An arginine on one of the target's helices offers a binder two things at once: a positive tip to pair with and a long hydrocarbon stem to lean on. It belongs to archaeal lipoate-protein ligase A subunit 2, and our binder is a nanobody. Everything I say about binding comes from computed structures and outcomes, with nothing measured.

Here is the target: MICRASEKVAGGKLVRLELEHDGSRIVCAKITGDFFLHPEDALAEIENSLAGTDLRSPESAFSARISRITSSSSAEMVGFSPEILARLIVRAIASCGAGERT

Here is the starting nanobody: QVQLVESGGGVVQAGGSLRLSCAASGSDFYIFVSAWYRQAPGNVRRLVAAISLLLGRTNYEDSVRGRFTISRDNAENTVSLQMNSLKPEDTAIYYCNVFYYDPDAGEDYESWGQGTQVTVSS

Predicted starting complex, target first:
């Protein structure tokens, strides 16, 4: 099942998330948009880290994971943040009706 | 939970080399990042080197870049730190660190080794 979310960030720029899941776990994710992330392959590390994750994981767990991965690689993020990405993940999952969140 | 076993520390003369090793064990887990930190007396623990186990990206503290090499062996769940051209300033306790997902718990965890002493004499 493929789920999508997007959010406008500072300057009217758009961040998009596309997420495929199997009903219980994330299969893969793709992040696109008009933002800056350096080095560029840090985005792929974030995307790949999501595979196998339980769909019911809280937003804070996604945020903490993304933050740790980006800080370990000294990645520079401009125009978005680990918190924005975590929010998009949870919104995308909710948009498909998989898993319940309170 | 992941358990870490460190080895390879010791005493060496300046200009010498040591190889630290860290073996991770436990039930089902997915490691995102493995790292070595160090702590000299009276100082905070600081990152020395990190490696992403997904794509193999490495990051080094400036003072060790070109002298230290972090590497991984995914088949044996082992991360190593090759330390060449050692200086007295490299004297510290070195700690292995892993950041991982436990799919049975549904949570991310961080594990630390017990530390191994590296002493570089002039």
């Amino acid at each position: 099942m493929i789920c999508r979310a997007s959010e406008k960030v500072a300057g009217g720029k758009l961040v998009r998330l596309e997420l495929e899941h199997d009903g219980s776990r994330i299969v893969c994710a793709k992040i696109t948009g008009d933002f800056f992330l350096h080095p560029e392959d840090a985005l792929a590390e974030i995307e790949n880290s999501l595979a196998g994750t339980d769909l019911r994981s809280p937003e804070s767990a996604f945020s903490a994971r993304i933050s740790r991965i980006t800080s370990s690689s000294s990645a520079e993020m401009v125009g978005f943040s680990p918190e924005i990405l975590a929010r998009l993940i949870v919104r995308a999952i909710a948009s498909c009706g998989a898993g319940e969140r309170t | 939970q992941v358990q870490l076993v460190e080895s390879g520390g010791g005493v060496v003369q300046a200009g010498g080399s040591l190889r630290l090793s860290c073996a991770a064990s436990g039930s089902d887990f997915y490691i995102f990042v493995s790292a070595w930190y160090r702590q000299a007396p009276g100082n905070v623990r600081r990152l020395v080197a990190a490696i992403s186990l997904l794509l193999g990206r490495t990051n080094y503290e400036d003072s060790v870049r070109g002298r230290f090499t972090i590497s991984r062996d995914n088949a044996e769940n082992t991360v190593s730190l090759q330390m060449n051209s050692l200086k007295p300033e490299d004297t510290a306790i070195y700690y292995c660190n892993v950041f991982y997902y436990d799919p049975d718990a549904g949570e991310d965890y961080e594990s630390w080794g017990q530390g191994t002493q590296v002493t570089v004499s002039s």

Numbering runs sequentially along each chain, with no antibody scheme. That arginine is the target's Arg65, with Arg68 a turn away and the acidic Asp41 and Glu45 on another helix. Mutations are always in the nanobody, and the residues they contact are the target's. Each design is built on and compared with the best so far, the reference.

We begin with p.Leu54Arg/p.Arg57Lys/p.Asp108Arg. In CDR2, Leu54 rests on Asn48 and Arg57 forms a salt bridge with Asp41; in CDR3, Asp108 pairs with Arg65. The design ranks far worse, with no reliable pose. Reversing the charge facing Arg65 plausibly turns attraction into repulsion.

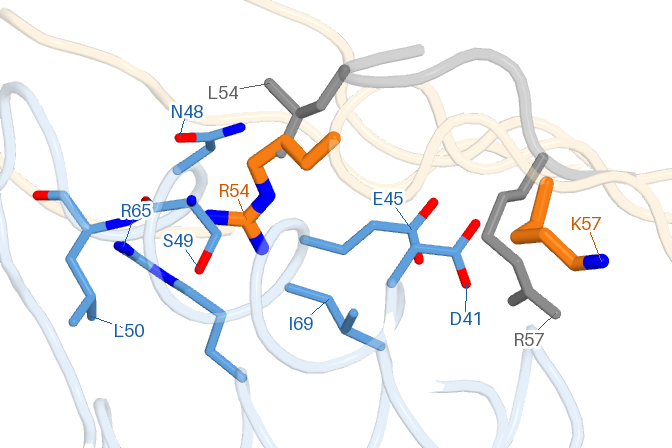
Here p.Arg57Lys/p.Leu54Arg is overlaid on the reference pose near target Asp41 and Asn48, with old side chains gray, new ones orange and target residues blue. Only one of the repeated predictions is pictured each time, with dashes for its possible hydrogen bonds; the text counts only contacts that most of the models share.

Next is p.Tyr30Phe/p.Val33Leu/p.Leu54Ile. In CDR1, Tyr30 has no lasting contact and Val33 meets Ser72, while Leu54 meets Asn48. It comes out far behind in the prediction, and its placement is uncertain. The contacts do not explain why such mild substitutions cost so much.

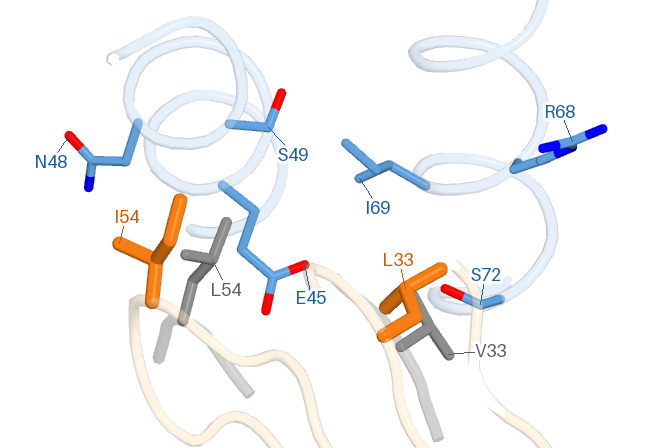
We see p.Leu54Ile/p.Val33Leu beside target Asn48 and Ser72.

Now take p.Phe32Tyr/p.Asn59Leu/p.Phe99Ile. Phe32 lies against Ser49, Arg65 and Ile69, Asn59 hydrogen-bonds to Ser74 and the Ser72 backbone, and Phe99 covers both arginines. This is computed to be strongly unfavorable, without a dependable pose. Leucine cannot make asparagine's side-chain hydrogen bonds, which is one possible cause.

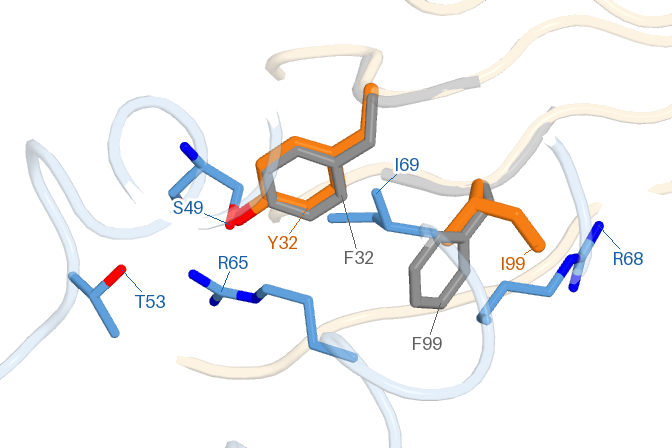
The overlay places p.Phe32Tyr/p.Phe99Ile by target Arg65, Arg68 and Ile69.

In p.Val33Ile/p.Leu53Met/p.Leu54Ala, we replace the residue on Ser72, one with no persistent contact, and the residue on Asn48. The design comes out ahead in the prediction and becomes the reference. Ile33 still meets Ser72, Met53 stays out of contact, and Ala54 only grazes Asn48. Less bulk beside Asn48 may let the loop settle, though no mutation is isolated.

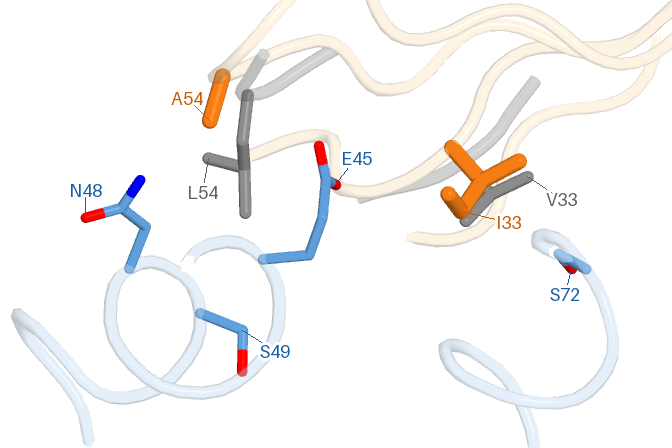
This is p.Leu54Ala/p.Val33Ile near target Asn48 and Ser72.

Consider p.Ser52Gly/p.Pro103Leu/p.Glu110Asp. Ser52 hydrogen-bonds to Glu45, the Pro103 backbone to Arg25, and Glu110 pairs with Arg68. The design ranks about level, so the reference stays. Gly52 hardly reaches Glu45, while the other two interactions survive, suggesting that the serine's hydrogen bond is dispensable.

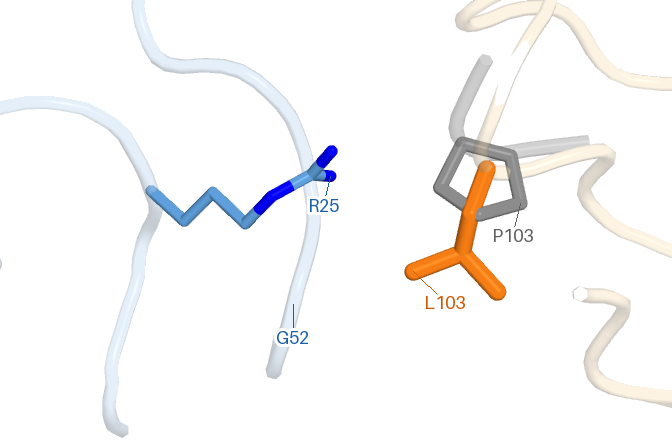
Here is p.Pro103Leu with target Arg25 and Gly52.

With p.Ser52Leu/p.Tyr109Lys/p.Glu110Asp, we revisit the partners of Glu45 and Arg68 and change Tyr109, which has no stable contact. It ranks better, and all three mutations carry forward into the new reference. Leu52 nestles against Glu45 and Ser73, Asp110 keeps the salt bridge, and Lys109 stays clear. Ile33 now also reaches Arg68 and Ile69, and the Ala54 backbone bonds to Glu45, although Pro103 lets go of Arg25. Closer nonpolar packing is the likely gain, but the credit cannot be divided.

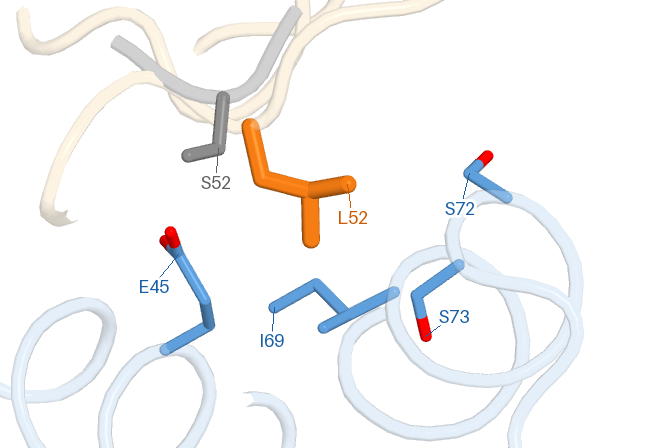
We see p.Ser52Leu among target Glu45, Ile69 and Ser73.

Then comes p.Ile33Met/p.Leu52Asp/p.Arg57Glu. Ile33 contacts Arg68, Ile69 and Ser72, Leu52 contacts Glu45 and Ser73, and Arg57 pairs with Asp41. The combination is expected to reduce affinity sharply, and no clear pose emerges. Two new carboxylates facing Glu45 and Asp41 would probably be repelled.

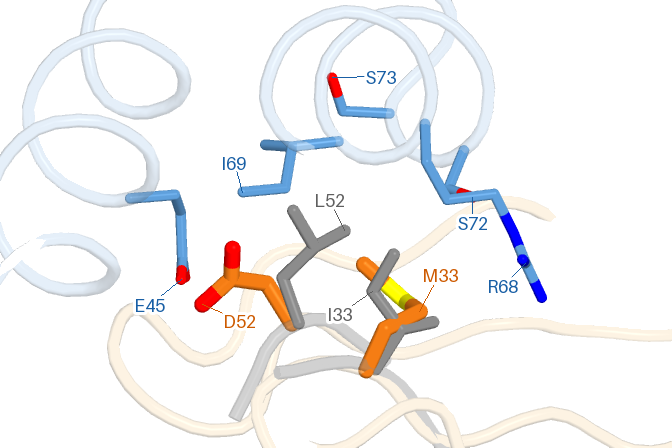
The overlay shows p.Leu52Asp/p.Ile33Met near target Glu45 and Ile69.

What about p.Ile33Asn/p.Leu52Ser/p.Gly56Tyr? It changes the same two nonpolar residues, plus a glycine that skims Glu45. The design falls far behind in the prediction, with no trustworthy placement. Serine at 52 was workable earlier, so a polar residue at 33 or a ring at 56 may add to the damage.

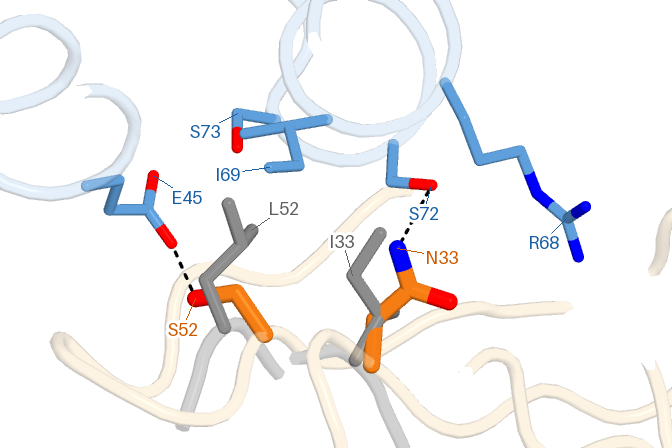
This is p.Ile33Asn/p.Leu52Ser by target Glu45, Arg68 and Ser72.

We move to p.Ile33Ser/p.Asn97Tyr/p.Tyr101Gln. Ile33 sits on the arginine-bearing helix, Asn97 brushes Arg68, and Tyr101 lies on Thr53 while bonding to the target's Asp54 backbone. It ranks much worse, and the pose is unresolved. Giving up two packing side chains could account for that.

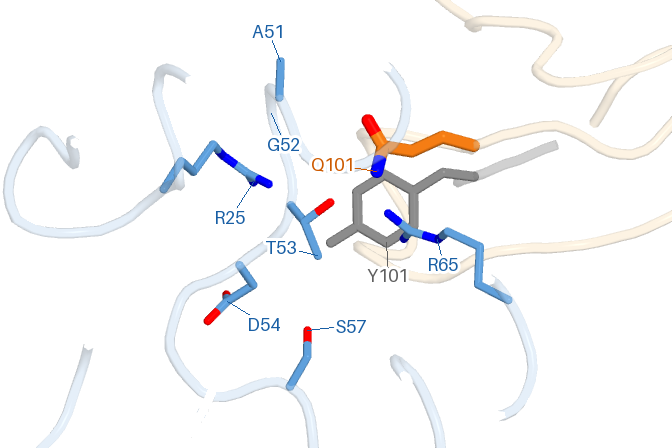
Here p.Tyr101Gln is overlaid near target Thr53 and Asp54.

The design p.Phe32Gln/p.Ala54Leu/p.Asn59Tyr alters the ring on Ser49 and Arg65, the alanine by Glu45 and Asn48, and the partner of Ser72 and Ser74. It is computed to be highly unfavorable. Gln32 retains only Arg65, Leu54 retains Asn48 without the backbone bond to Glu45, and Tyr59 scarcely meets the serines. The lost hydrogen bonds probably matter.

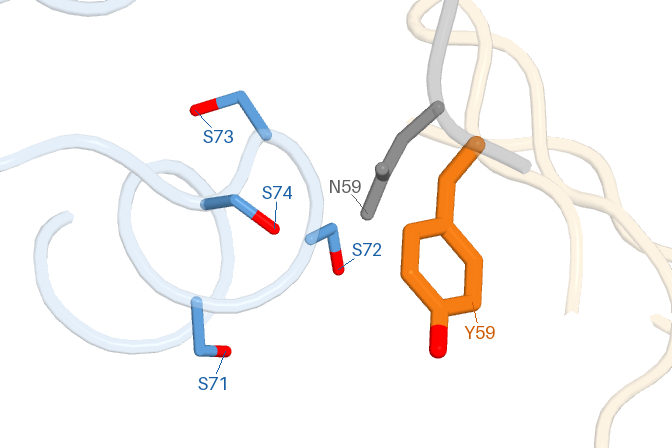
We see p.Asn59Tyr beside target Ser72 and Ser74.

Now we try p.Phe32Tyr/p.Asn97Gln/p.Tyr101Lys, at the residues meeting Ser49 and Arg65, Arg68, and the Thr53 loop, respectively. It comes out behind in the prediction. Tyr32 packs against Arg65 and Ile69 and hydrogen-bonds to Arg68, while Gln97 loses contact. Lys101 bonds to the Ser49 and Ala51 backbones but brings its positive charge close to Arg65. That repulsion and the loss of Asp110's salt bridge may outweigh the new bonds.

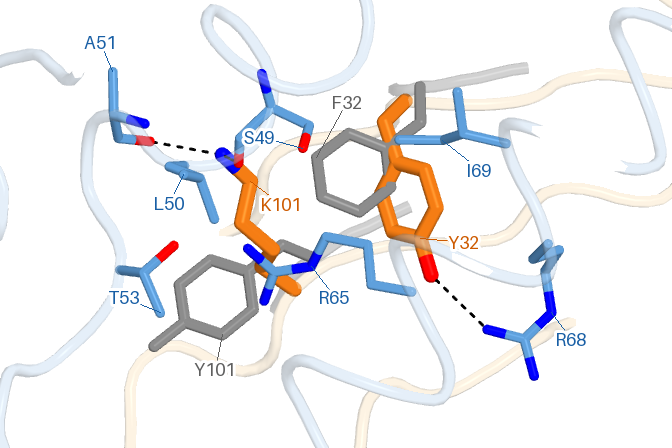
This is p.Tyr101Lys/p.Phe32Tyr around target Ser49, Arg65 and Arg68.

In p.Leu52Ile/p.Asn97Gln/p.Tyr101Arg, the outgoing residues touch Glu45 and Ser73, Arg68 lightly, and the Thr53 loop. This ranks far worse and yields no convincing pose. Another cation near Arg65 is a suspect, as is isoleucine's different branching.

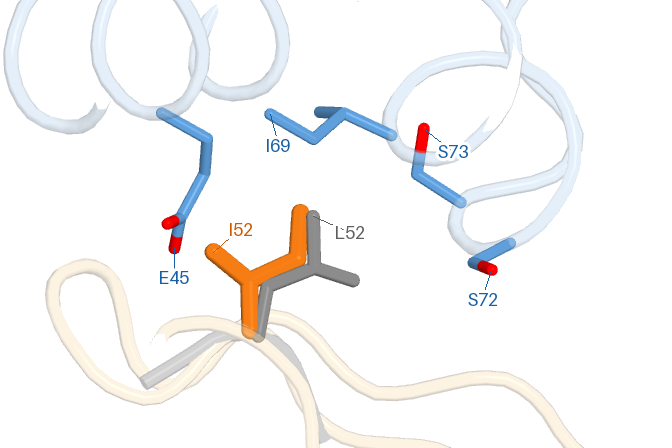
The overlay puts p.Leu52Ile near target Glu45 and Ser73.

Take p.Gly56Ala/p.Tyr101Gln/p.Asp110Ser, where the glycine skims Glu45, the tyrosine covers Thr53 and the aspartate pairs with Arg68. A large drop in affinity is expected. Ala56 still skims Glu45, Gln101 only brushes Thr53 and Arg65, and Ser110 offers Arg68 just a hydrogen bond. Leu52 also leaves Ser73. Losing both a ring and a charge pair seems to loosen the interface.

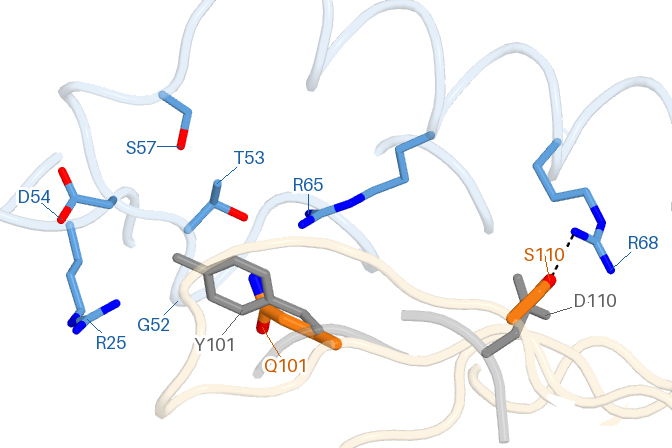
Here is p.Tyr101Gln/p.Asp110Ser with target Thr53, Arg65 and Arg68.

Next, p.Ile33Ser/p.Leu52Asn/p.Leu55Gln makes three nonpolar positions polar. Ile33 meets Arg68, Ile69 and Ser72, Leu52 meets Glu45 and Ser73, and Leu55 spans Asp41, Ala44 and Glu45. The design lands well behind in the prediction. Ser33 disengages, Asn52 keeps only Glu45, Gln55 loses Asp41, and the backbone bonds to Glu45 disappear. Even this polar surface apparently favors hydrocarbon cover.

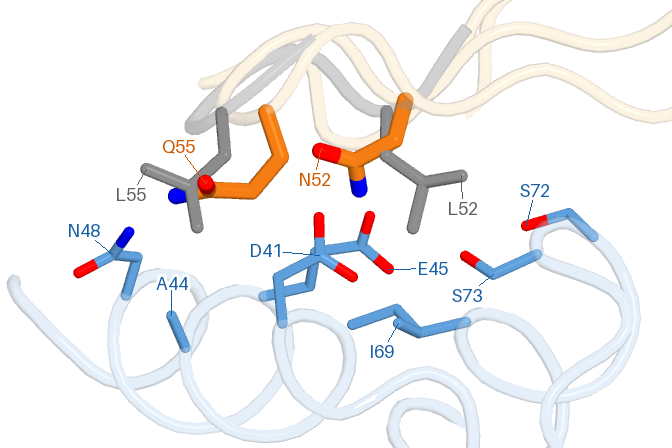
We see p.Leu55Gln/p.Leu52Asn along target Asp41, Ala44 and Glu45.

With p.Leu55Asn/p.Tyr101Gln/p.Asp108Glu, we change the contacts to the acidic helix, Thr53 and Arg65. The result is computed to be very unfavorable, with no settled pose. Glutamate preserves the charge, so lost packing at 55 and 101 is the easier explanation.

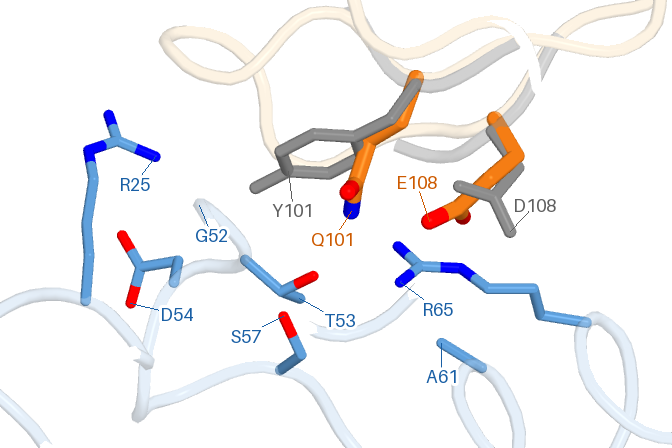
The overlay shows p.Asp108Glu/p.Tyr101Gln near target Arg65 and Thr53.

Consider p.Phe32Ala/p.Leu52Asp/p.Leu55Phe, replacing the ring on Ser49 and Arg65 and both leucines on Glu45. It ranks much worse, and the nanobody cannot be placed reliably. Alanine probably leaves a gap, while aspartate again faces an acid.

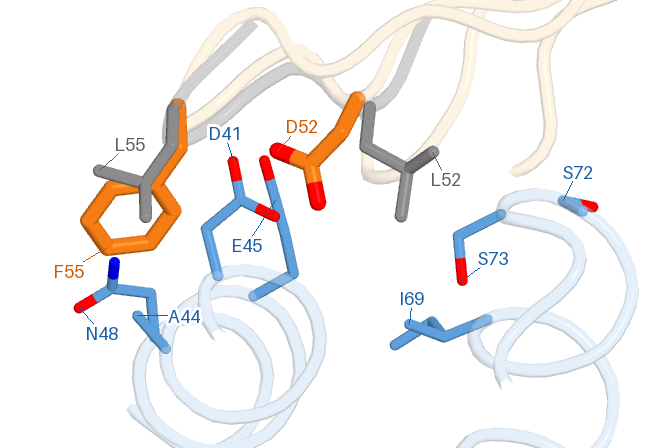
Here p.Leu55Phe/p.Leu52Asp is overlaid by target Ala44 and Glu45.

The design p.Phe99Tyr/p.Tyr101Ser/p.Asp108Pro stays within CDR3, where these residues cover the arginines, lie on Thr53 and pair with Arg65. It comes out far behind in the prediction. Tyr99 keeps Arg68 and bonds to the Ala64 backbone, Ser101 merely grazes Arg65, and Pro108 rests on Ala61. New contacts elsewhere, including Arg57 with Glu45, apparently cannot replace the grip on Arg65 and Thr53.

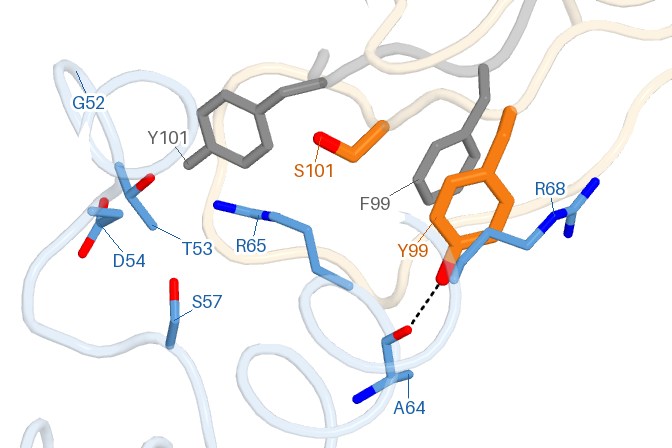
This is p.Phe99Tyr/p.Tyr101Ser near target Thr53, Ala64 and Arg68.

Then we have p.Ile33Asn/p.Leu55Asp/p.Arg57Lys. Ile33 contacts the helix around Ile69, Leu55 the acidic helix, and Arg57 both Pro39 and Asp41. Affinity is expected to fall steeply, and the pose is undetermined. Aspartate between Asp41 and Glu45 would likely be repelled.

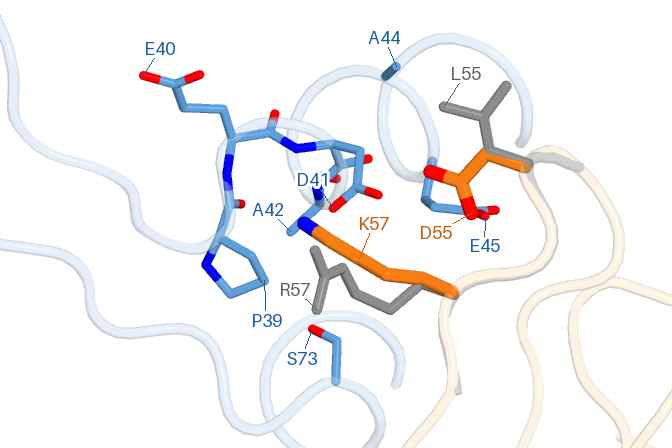
The overlay places p.Arg57Lys/p.Leu55Asp by target Pro39, Asp41 and Glu45.

In p.Leu52Ser/p.Arg57Lys/p.Phe99His, the original residues meet Glu45 and Ser73, Pro39 and Asp41, and the two arginines. It ranks far worse, without a credible pose. Lysine keeps the charge but lacks arginine's flat, multiply bonding head, and the other mutations shed nonpolar surface; any of these could contribute.

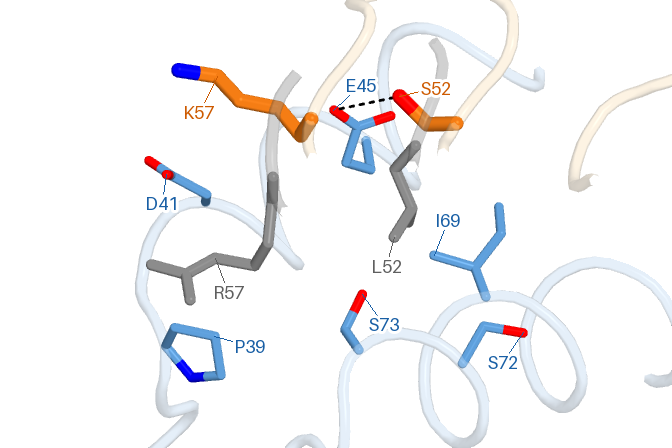
Here p.Arg57Lys/p.Leu52Ser is overlaid near target Asp41 and Glu45.

The best design is therefore the reference carrying p.Val33Ile/p.Ser52Leu/p.Leu53Met/p.Leu54Ala/p.Tyr109Lys/p.Glu110Asp. It ranks far better than the start, with a confidently predicted interface.

Its sequence is: QVQLVESGGGVVQAGGSLRLSCAASGSDFYIFISAWYRQAPGNVRRLVAAILMALGRTNYEDSVRGRFTISRDNAENTVSLQMNSLKPEDTAIYYCNVFYYDPDAGEDKDSWGQGTQVTVSS

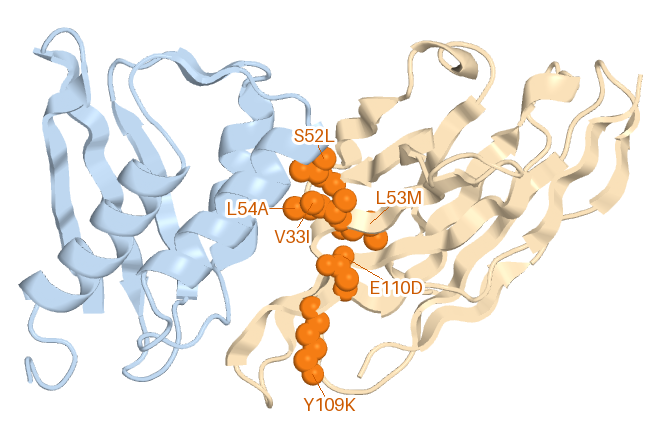
The whole complex shows the target in pale blue, the nanobody in pale orange and the changed side chains as orange spheres.

So what does this target want? The predictions favor nonpolar packing flanked by matched charges. On the nanobody, that means Phe32 and Phe99 against the target's arginines, Ile33 on Ile69 and its neighbors, and Leu52 and Leu55 around Glu45, with a small Ala54 whose backbone bonds to that glutamate. They favor Arg57 opposite Asp41, acids at 108 and 110 opposite Arg65 and Arg68, Asn59 bonding to the serines, and Tyr101 on the Thr53 loop.

They disfavor acids facing Asp41 or Glu45, cations near Arg65, and polar or tiny replacements for the packing residues. Because mutations always come in groups here, each single preference remains an inference.